Nanobody variants against an SCP2 domain-containing protein

The target is an SCP2 domain-containing protein from Candidatus Marsarchaeota group 2. Its site consists mostly of strands and adjoining loops, with hydrophobic side chains lying beside charged ones.

Target sequence: MAVFPSPEWLDNYVEALNSDPEFSRSTKGWVWVILFIVEEDGSKHSPGFLIEIADGVCRGHKYYVDAGSVNSPYRIWGPRQAWLDLIQGRIDPTKALGQGRIHVSANQATLGRFVETAKTLLSCLAAVQSDT

Starting binder, a 121-residue nanobody: QVQLQESGGGLVQPGGSLRLSCAASGFTFSDHNMYWVRQAPEKGLEWVSVILAINGRAYYADSVKGRFTVSRDNAKNTLYLQMNSLKPEDAAQYYCAKGEAYNSHYEHWVRGQGTQVTVSS

A model of the two together, with the target as the first chain:
């Protein structure tokens, strides 16, 4: 069980993604570079993590103490409590996005595809044993 | 206009090596993920490798991992593929391709004319 968010937690999340057939299917034929941002109340810096997907597999990842230092146009972000609710299964990805608890950023031309990919990524959060 | 020119293909024996180059122009090379893809006769296009613009990390198809190395020289607008331990199944037309830093499905990539790699004993 690893603290969310942390480098060890990220390792476990990537393993969960690569074990999920829907992740493999939905990302086959794509290269995605995606930044996750965990917003924290009262902090000057939000932690985050970058994942690098190529052809149906998450092939690389990196944890950042300050996600603001990373320039990625494809982002998924929201307050820490929203992430915890997804991890604990208290809200599903579609509701989190629809209620504005979690936000996505992408170019307008790819936004619809990115939203569907984001739902798949977010659905895997509940599979990761997490110390909150 | 985006232009990509592959070179360095040829005939090689199994176990041999080749180095492919791709000269690029018409776009800001350093801002884009760059790809190698290949196509054997009567087969679909196969992704071989990517080198990411954001951090320079490279990834490979399982079939070539450990044998091929992609690299880029942003000052020369050139992409390279070092191919070692070549096998008959590596014989194909090789293309370099340009994508975006964040969204890229390989059926929509801009490609050059390609360079032929033939592996025979």
């Amino acid at each position: 069980m690893a603290v969310f968010p942390s480098p060890e937690w990220l390792d476990n999340y990537v393993e969960a993604l690569n074990s999920d057939p829907e992740f493999s299917r939905s990302t086959k034929g794509w290269v995605w570079v995606i930044l996750f941002i965990v917003e924290e109340d009262g902090s000057k810096h939000s932690p985050g993590f970058l994942i690098e997907i190529a052809d149906g597999v998450c092939r690389g990842h990196k944890y950042y103490v300050d996600a603001g230092s990373v320039n990625s146009p494809y982002r998924i972000w929201g307050p820490r409590q929203a992430w915890l609710d997804l991890i604990q299964g208290r809200i599903d990805p579609t509701k989190a996005l629809g209620q504005g608890r979690i936000h996505v950023s992408a170019n307008q031309a790819t936004l619809g595809r990115f939203v569907e990919t984001a739902k798949t990524l977010l659905s895997c959060l509940a599979a990761v044993q997490s110390d909150t | 206009q985006v232009q990509l020119q592959e070179s360095g293909g040829g005939l090689v024996q199994p176990g041999g090596s080749l180095r492919l180059s791709c000269a690029a122009s018409g776009f800001t090379f350093s801002d884009h993920n760059m790809y190698w893809v290949r196509q054997a006769p009567e087969k679909g296009l196969e992704w071989v490798s990517v080198i990411l613009a954001i951090n320079g990390r490279a990834y490979y198809a399982d079939s070539v991992k450990g044998r091929f190395t992609v690299s880029r020289d942003n000052a020369k607008n050139t992409l390279y593929l070092q191919m070692n331990s070549l096998k008959p199944e590596d014989a194909a037309q090789y293309y370099c391709a340009k994508g975006e830093a964040y969204n890229s499905h390989y059926e929509h990539w801009v490609r050059g004319q390609g360079t032929q790699v033939t592996v025979s004993s």

Numbering is sequential along each chain, with no antibody scheme. Every structure and binding outcome here is a prediction from a modelled interface, not a measurement.

The first design changes N to V at position 55 in CDR2, where the asparagine hydrogen-bonds to target E52. Predicted affinity is far lower than that of the start. Valine finds no steady contact, and binder I54 leaves target V33. Losing a polar partner for the glutamate is the likely cost.

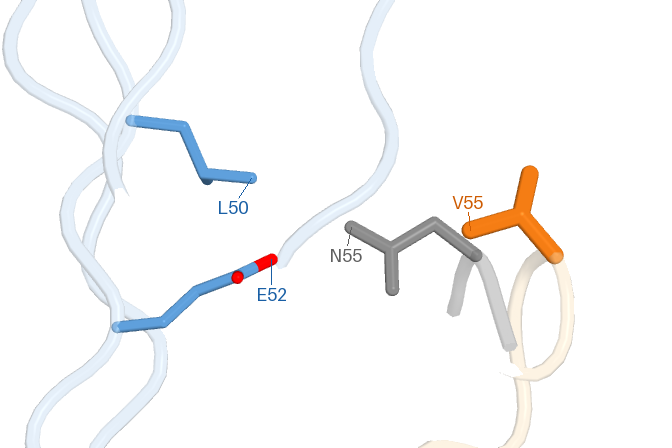
N to V at position 55 near target L50 and E52, with the old side chain gray, the new one orange and target residues blue. Dashes in these pictures mark polar contacts in a single prediction; only those that persist from model to model count as bonds in the text.

Next is R to Y at position 57, a CDR2 arginine that forms a salt bridge with target E52. In the model, association is disfavored relative to the start. Tyrosine only grazes E52, so the salt bridge seems to go with nothing to replace it.

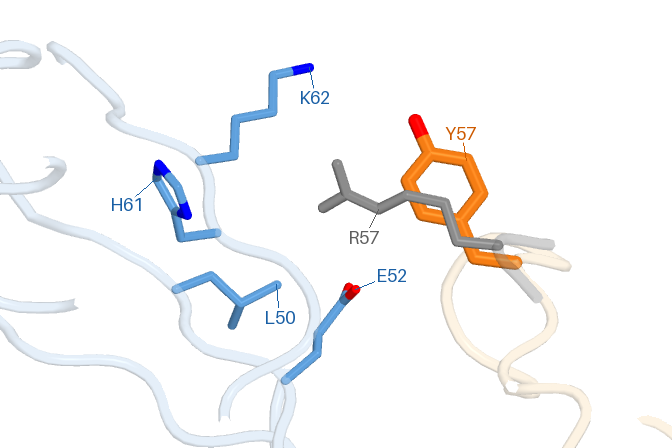
R to Y at position 57, with target L50, E52, H61 and K62.

In CDR1, N to F at position 33 replaces a residue that just brushes target V31. With phenylalanine there, expected affinity is lower. The ring lies against target V31 and V33, added contact that does not explain the loss.

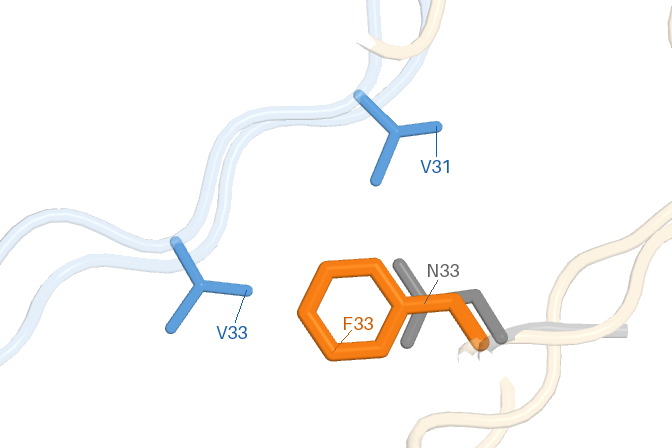
N to F at position 33, with target V31 and V33.

N to Y at position 55 again replaces the asparagine bonded to target E52. The binder shows a predicted loss in affinity against the start. Tyrosine skims target L50, E52, Y64 and V70, while binder I54 loses target V33. Glancing contacts apparently cannot stand in for the hydrogen bond.

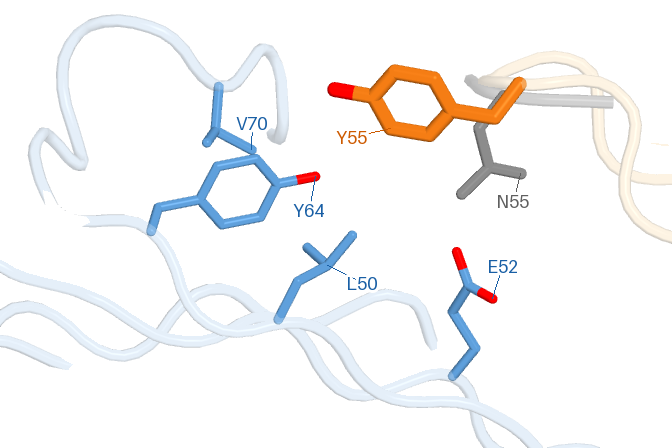
N to Y at position 55, with target L50, E52, Y64 and V70.

R to N at position 57 swaps the arginine paired with target E52 for a short, neutral amide. The change is computed to be favorable, making this the best design so far. N57 hydrogen-bonds to E52, and binder Y102 gains contact with target V33. The shorter side chain may satisfy the glutamate while giving up less flexibility.

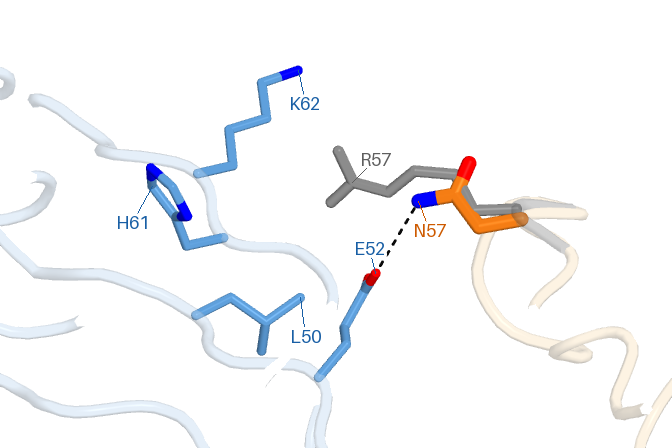
R to N at position 57, with target L50, E52, H61 and K62.

With N57 carried forward, V to Y at position 50 enlarges a CDR2 residue resting on target V31. This makes predicted binding far weaker. The binder cannot be placed reliably, so there are no contacts to read; perhaps the ring has no room.

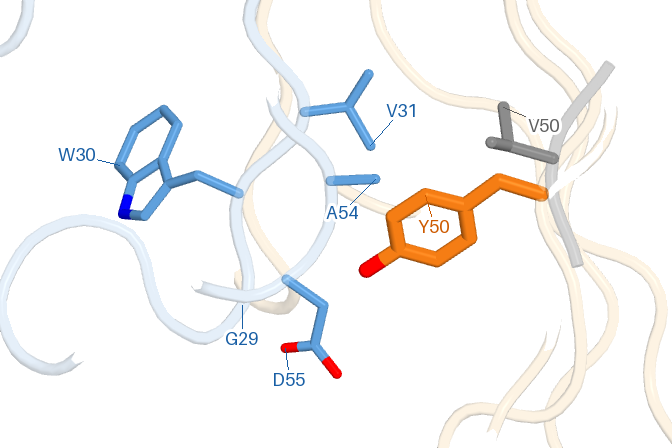
V to Y at position 50, with target G29, W30, V31, A54 and D55.

Y to T at position 59 replaces a CDR2 tyrosine that hydrogen-bonds to target E52 and lies across E52, R59 and G60. Modelled affinity falls far below the best design so far. Threonine keeps only target R59, and binder Y102 loses target V33. Its hydroxyl probably cannot reach the glutamate.

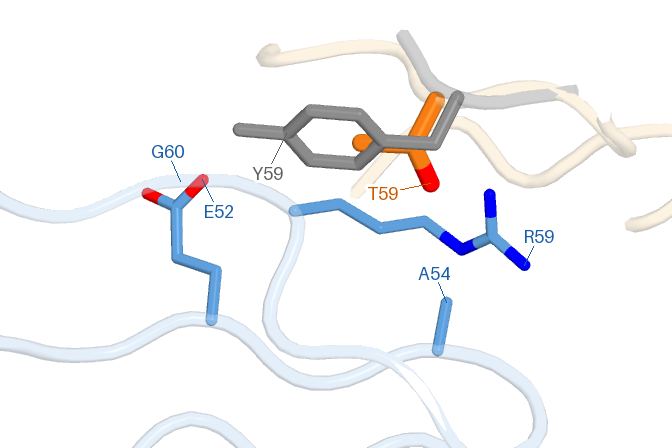
Y to T at position 59, with target E52, A54, R59 and G60.

In CDR3 comes Y to H at position 102. The tyrosine pairs backbones with target V33, hydrogen-bonds to the backbone of N71, and touches V33, S72, P73 and Y74. Predicted association is on par with the best design so far, and the change is not kept. Histidine sits instead against target A109 and T110, and binder S104 loses its backbone bond to target V31. It looks like an even trade.

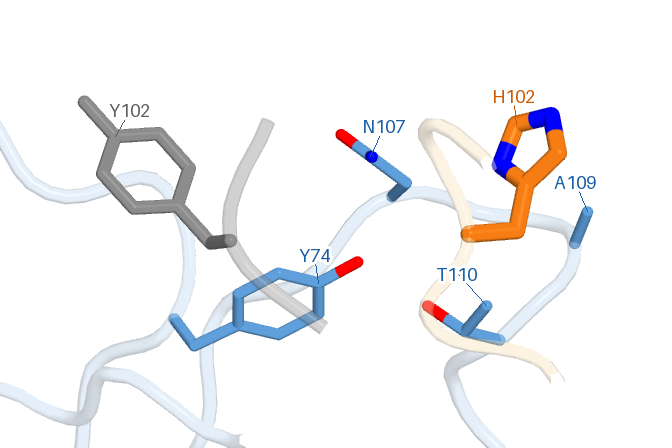
Y to H at position 102, the old binder overlaid on the new pose, with target Y74, N107, A109 and T110.

Y to D at position 102 replaces that same tyrosine, lying by target V33 and N71 through Y74. Expected affinity is higher, and D102 joins N57 in the best design so far. Aspartate meets target A109, and binder S104 again loses its backbone bond. Elsewhere, binder D62 gains a salt bridge to target R59, binder A101 a backbone hydrogen bond to target N107, and binder N103 contact with target W30. The benefit plausibly comes from the whole interface resettling.

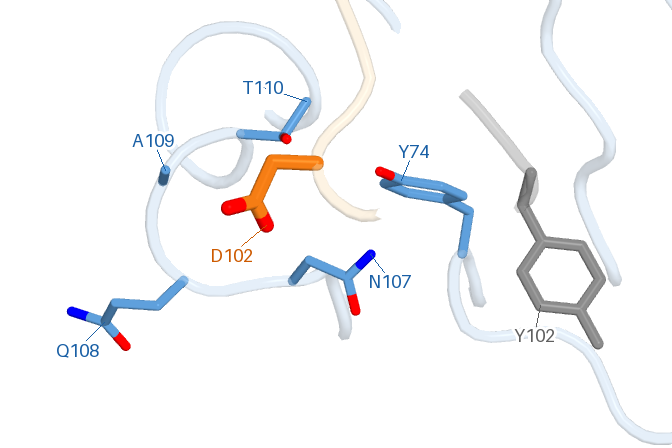
Y to D at position 102, the old binder overlaid on the new pose, with target Y74 and N107 through T110.

N to R at position 55 puts a positive charge where asparagine hydrogen-bonds to target E52. The model gives a loss in affinity relative to the best design so far. Arginine forms a salt bridge with E52 but also presses against target K62, whose like charge may outweigh that gain. Binder A101 gains a backbone bond to target Y74, while binder N103 loses one to target T110.

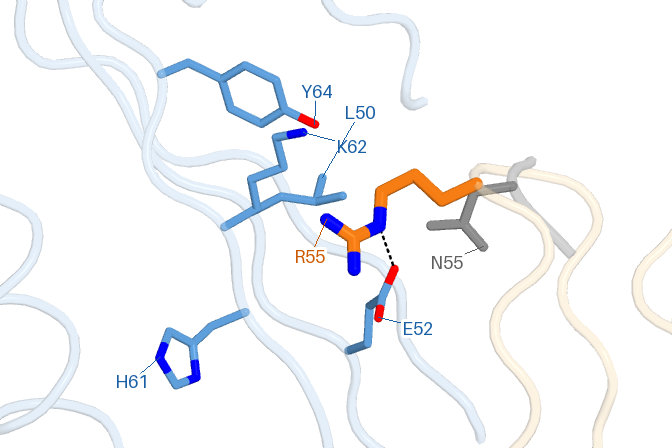
N to R at position 55, with target L50, E52, H61, K62 and Y64.

N to F at position 33 returns, now alongside N57 and D102, with the asparagine still only grazing target V31. It is computed to be strongly unfavorable. The ring again meets target V31 and V33, but binder A101 and N103 lose backbone bonds to target N107 and Y74 respectively, and binder D102 leaves target A109. Bulk here seems to unseat CDR3.

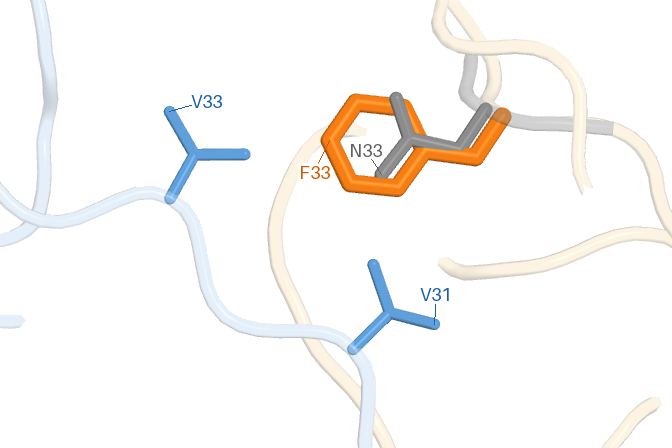
N to F at position 33, with target V31 and V33.

A to H at position 101 alters a CDR3 residue whose backbone hydrogen-bonds to target N107. Predicted binding is about as strong as before, and alanine stays. That bond survives, presumably because it needs no particular side chain, although binder N103 loses contact with target W32 and its bond to T110.

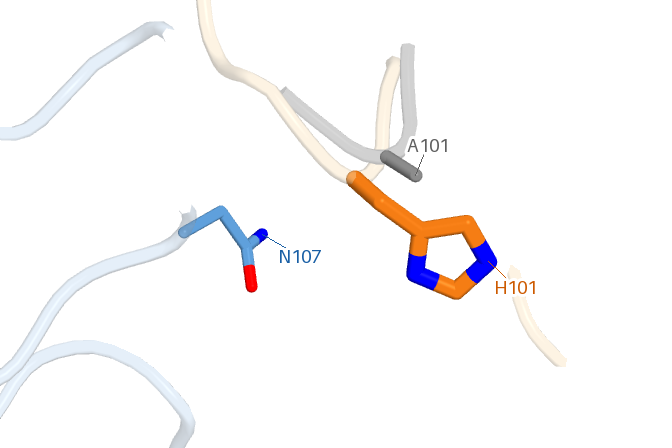
A to H at position 101, with target N107.

Y to I at position 106 replaces a CDR3 tyrosine that leans on target G29 and pairs backbones with it. Modelled affinity is higher than that of the best design so far, so I106 is kept. Isoleucine holds both contacts. Binder D102 gains a hydrogen bond to target N107 and binder H105 one to the backbone of target K28, while binder N103 loses its bond to target T110. The smaller side chain may let its neighbors settle better.

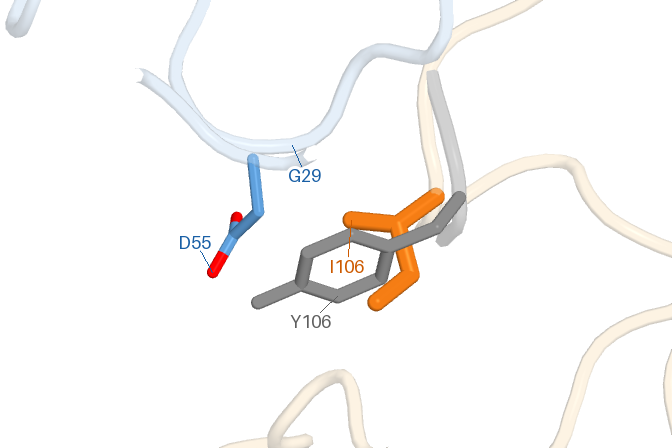
Y to I at position 106, with target G29 and D55.

D to Y at position 102 restores the starting residue where aspartate now hydrogen-bonds to target N107 and touches A109 and T110. Association is predicted to be strongly disfavored relative to the best design so far. Tyrosine returns to target V33 and N71 through Y74, and binder S104 regains target V31. Binder N103, however, loses contact with target W30 and its bonds to V31 and Y74, suggesting that position 102 governs how its neighbor sits.

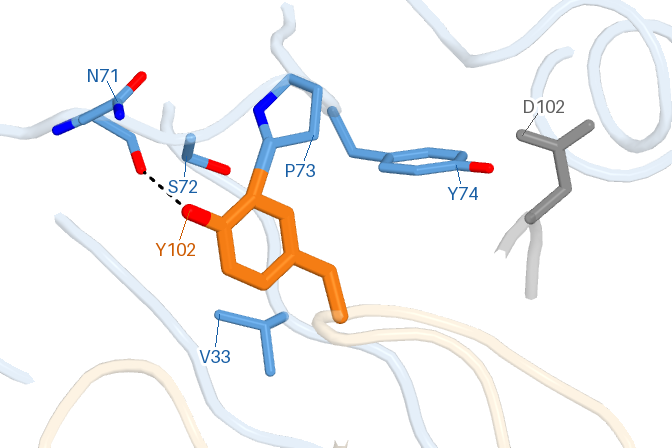
D to Y at position 102, the old binder overlaid on the new pose, with target V33 and N71 through Y74.

N to P at position 103 replaces a CDR3 asparagine nestled among target W30, W32 and Y74 and hydrogen-bonded to V31 and Y74. With proline there, expected affinity is far lower. The aromatic contacts remain, but both bonds go, and binder D102 leaves target A109. Proline has neither a side-chain amide nor a backbone NH, which probably accounts for the loss.

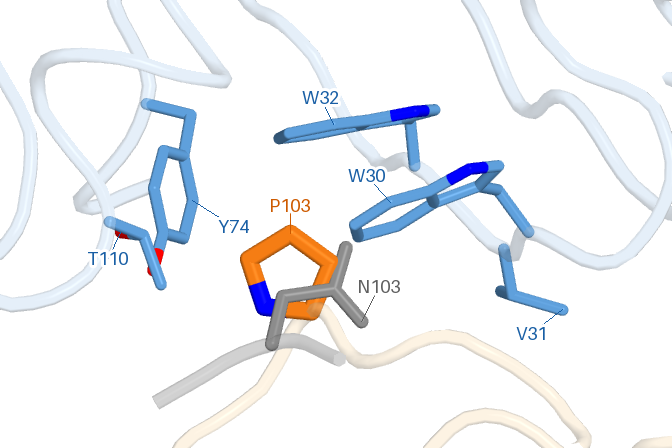
N to P at position 103, with target W30, V31, W32, Y74 and T110.

Y to A at position 35 removes a CDR1 ring that rests on target V31. Predicted affinity is about level with the best design so far, and tyrosine stays. Alanine makes no lasting contact, while binder I54 picks up target N71. Either the ring contributes little or the new contact compensates.

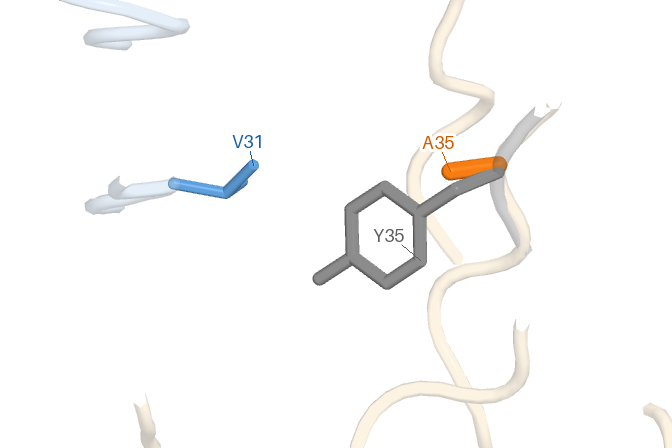
Y to A at position 35, with target V31.

The best design overall carries R to N at position 57, Y to D at position 102 and Y to I at position 106. It is predicted to bind far better than the start, through a confidently modelled interface.

Its sequence: QVQLQESGGGLVQPGGSLRLSCAASGFTFSDHNMYWVRQAPEKGLEWVSVILAINGNAYYADSVKGRFTVSRDNAKNTLYLQMNSLKPEDAAQYYCAKGEADNSHIEHWVRGQGTQVTVSS

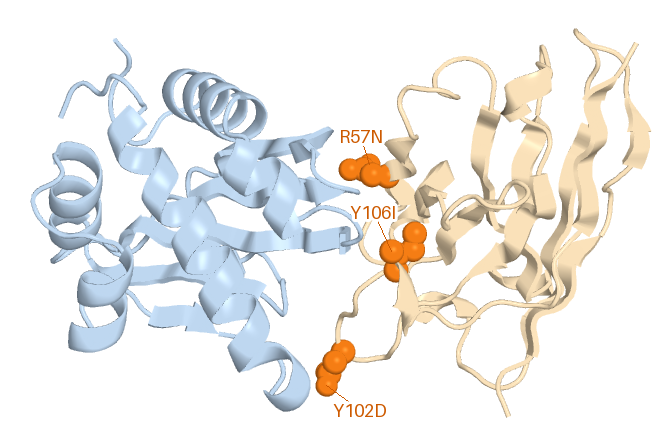
The whole final complex, target pale blue and binder pale orange, with side chains that differ from the start as orange spheres.

The predictions favor surrounding target E52 with neutral hydrogen-bond donors: asparagine at binder positions 55 and 57, and tyrosine at 59. Beside them, framework W47, Y60 and D62 hold target R59, though none was varied. In CDR3 they favor aspartate at 102 facing target N107, A109 and T110, asparagine at 103 making hydrogen bonds amid the target's aromatic rings, and isoleucine over tyrosine at 106, against target G29. Binder positions 35 and 101 each tolerate the one change tried.

They disfavor large rings at binder positions 33 and 50 beside target V31, valine, tyrosine or arginine at 55, tyrosine at 57 or 102, threonine at 59 and proline at 103. On this surface, well-placed hydrogen bonds generally do more for predicted affinity than added bulk.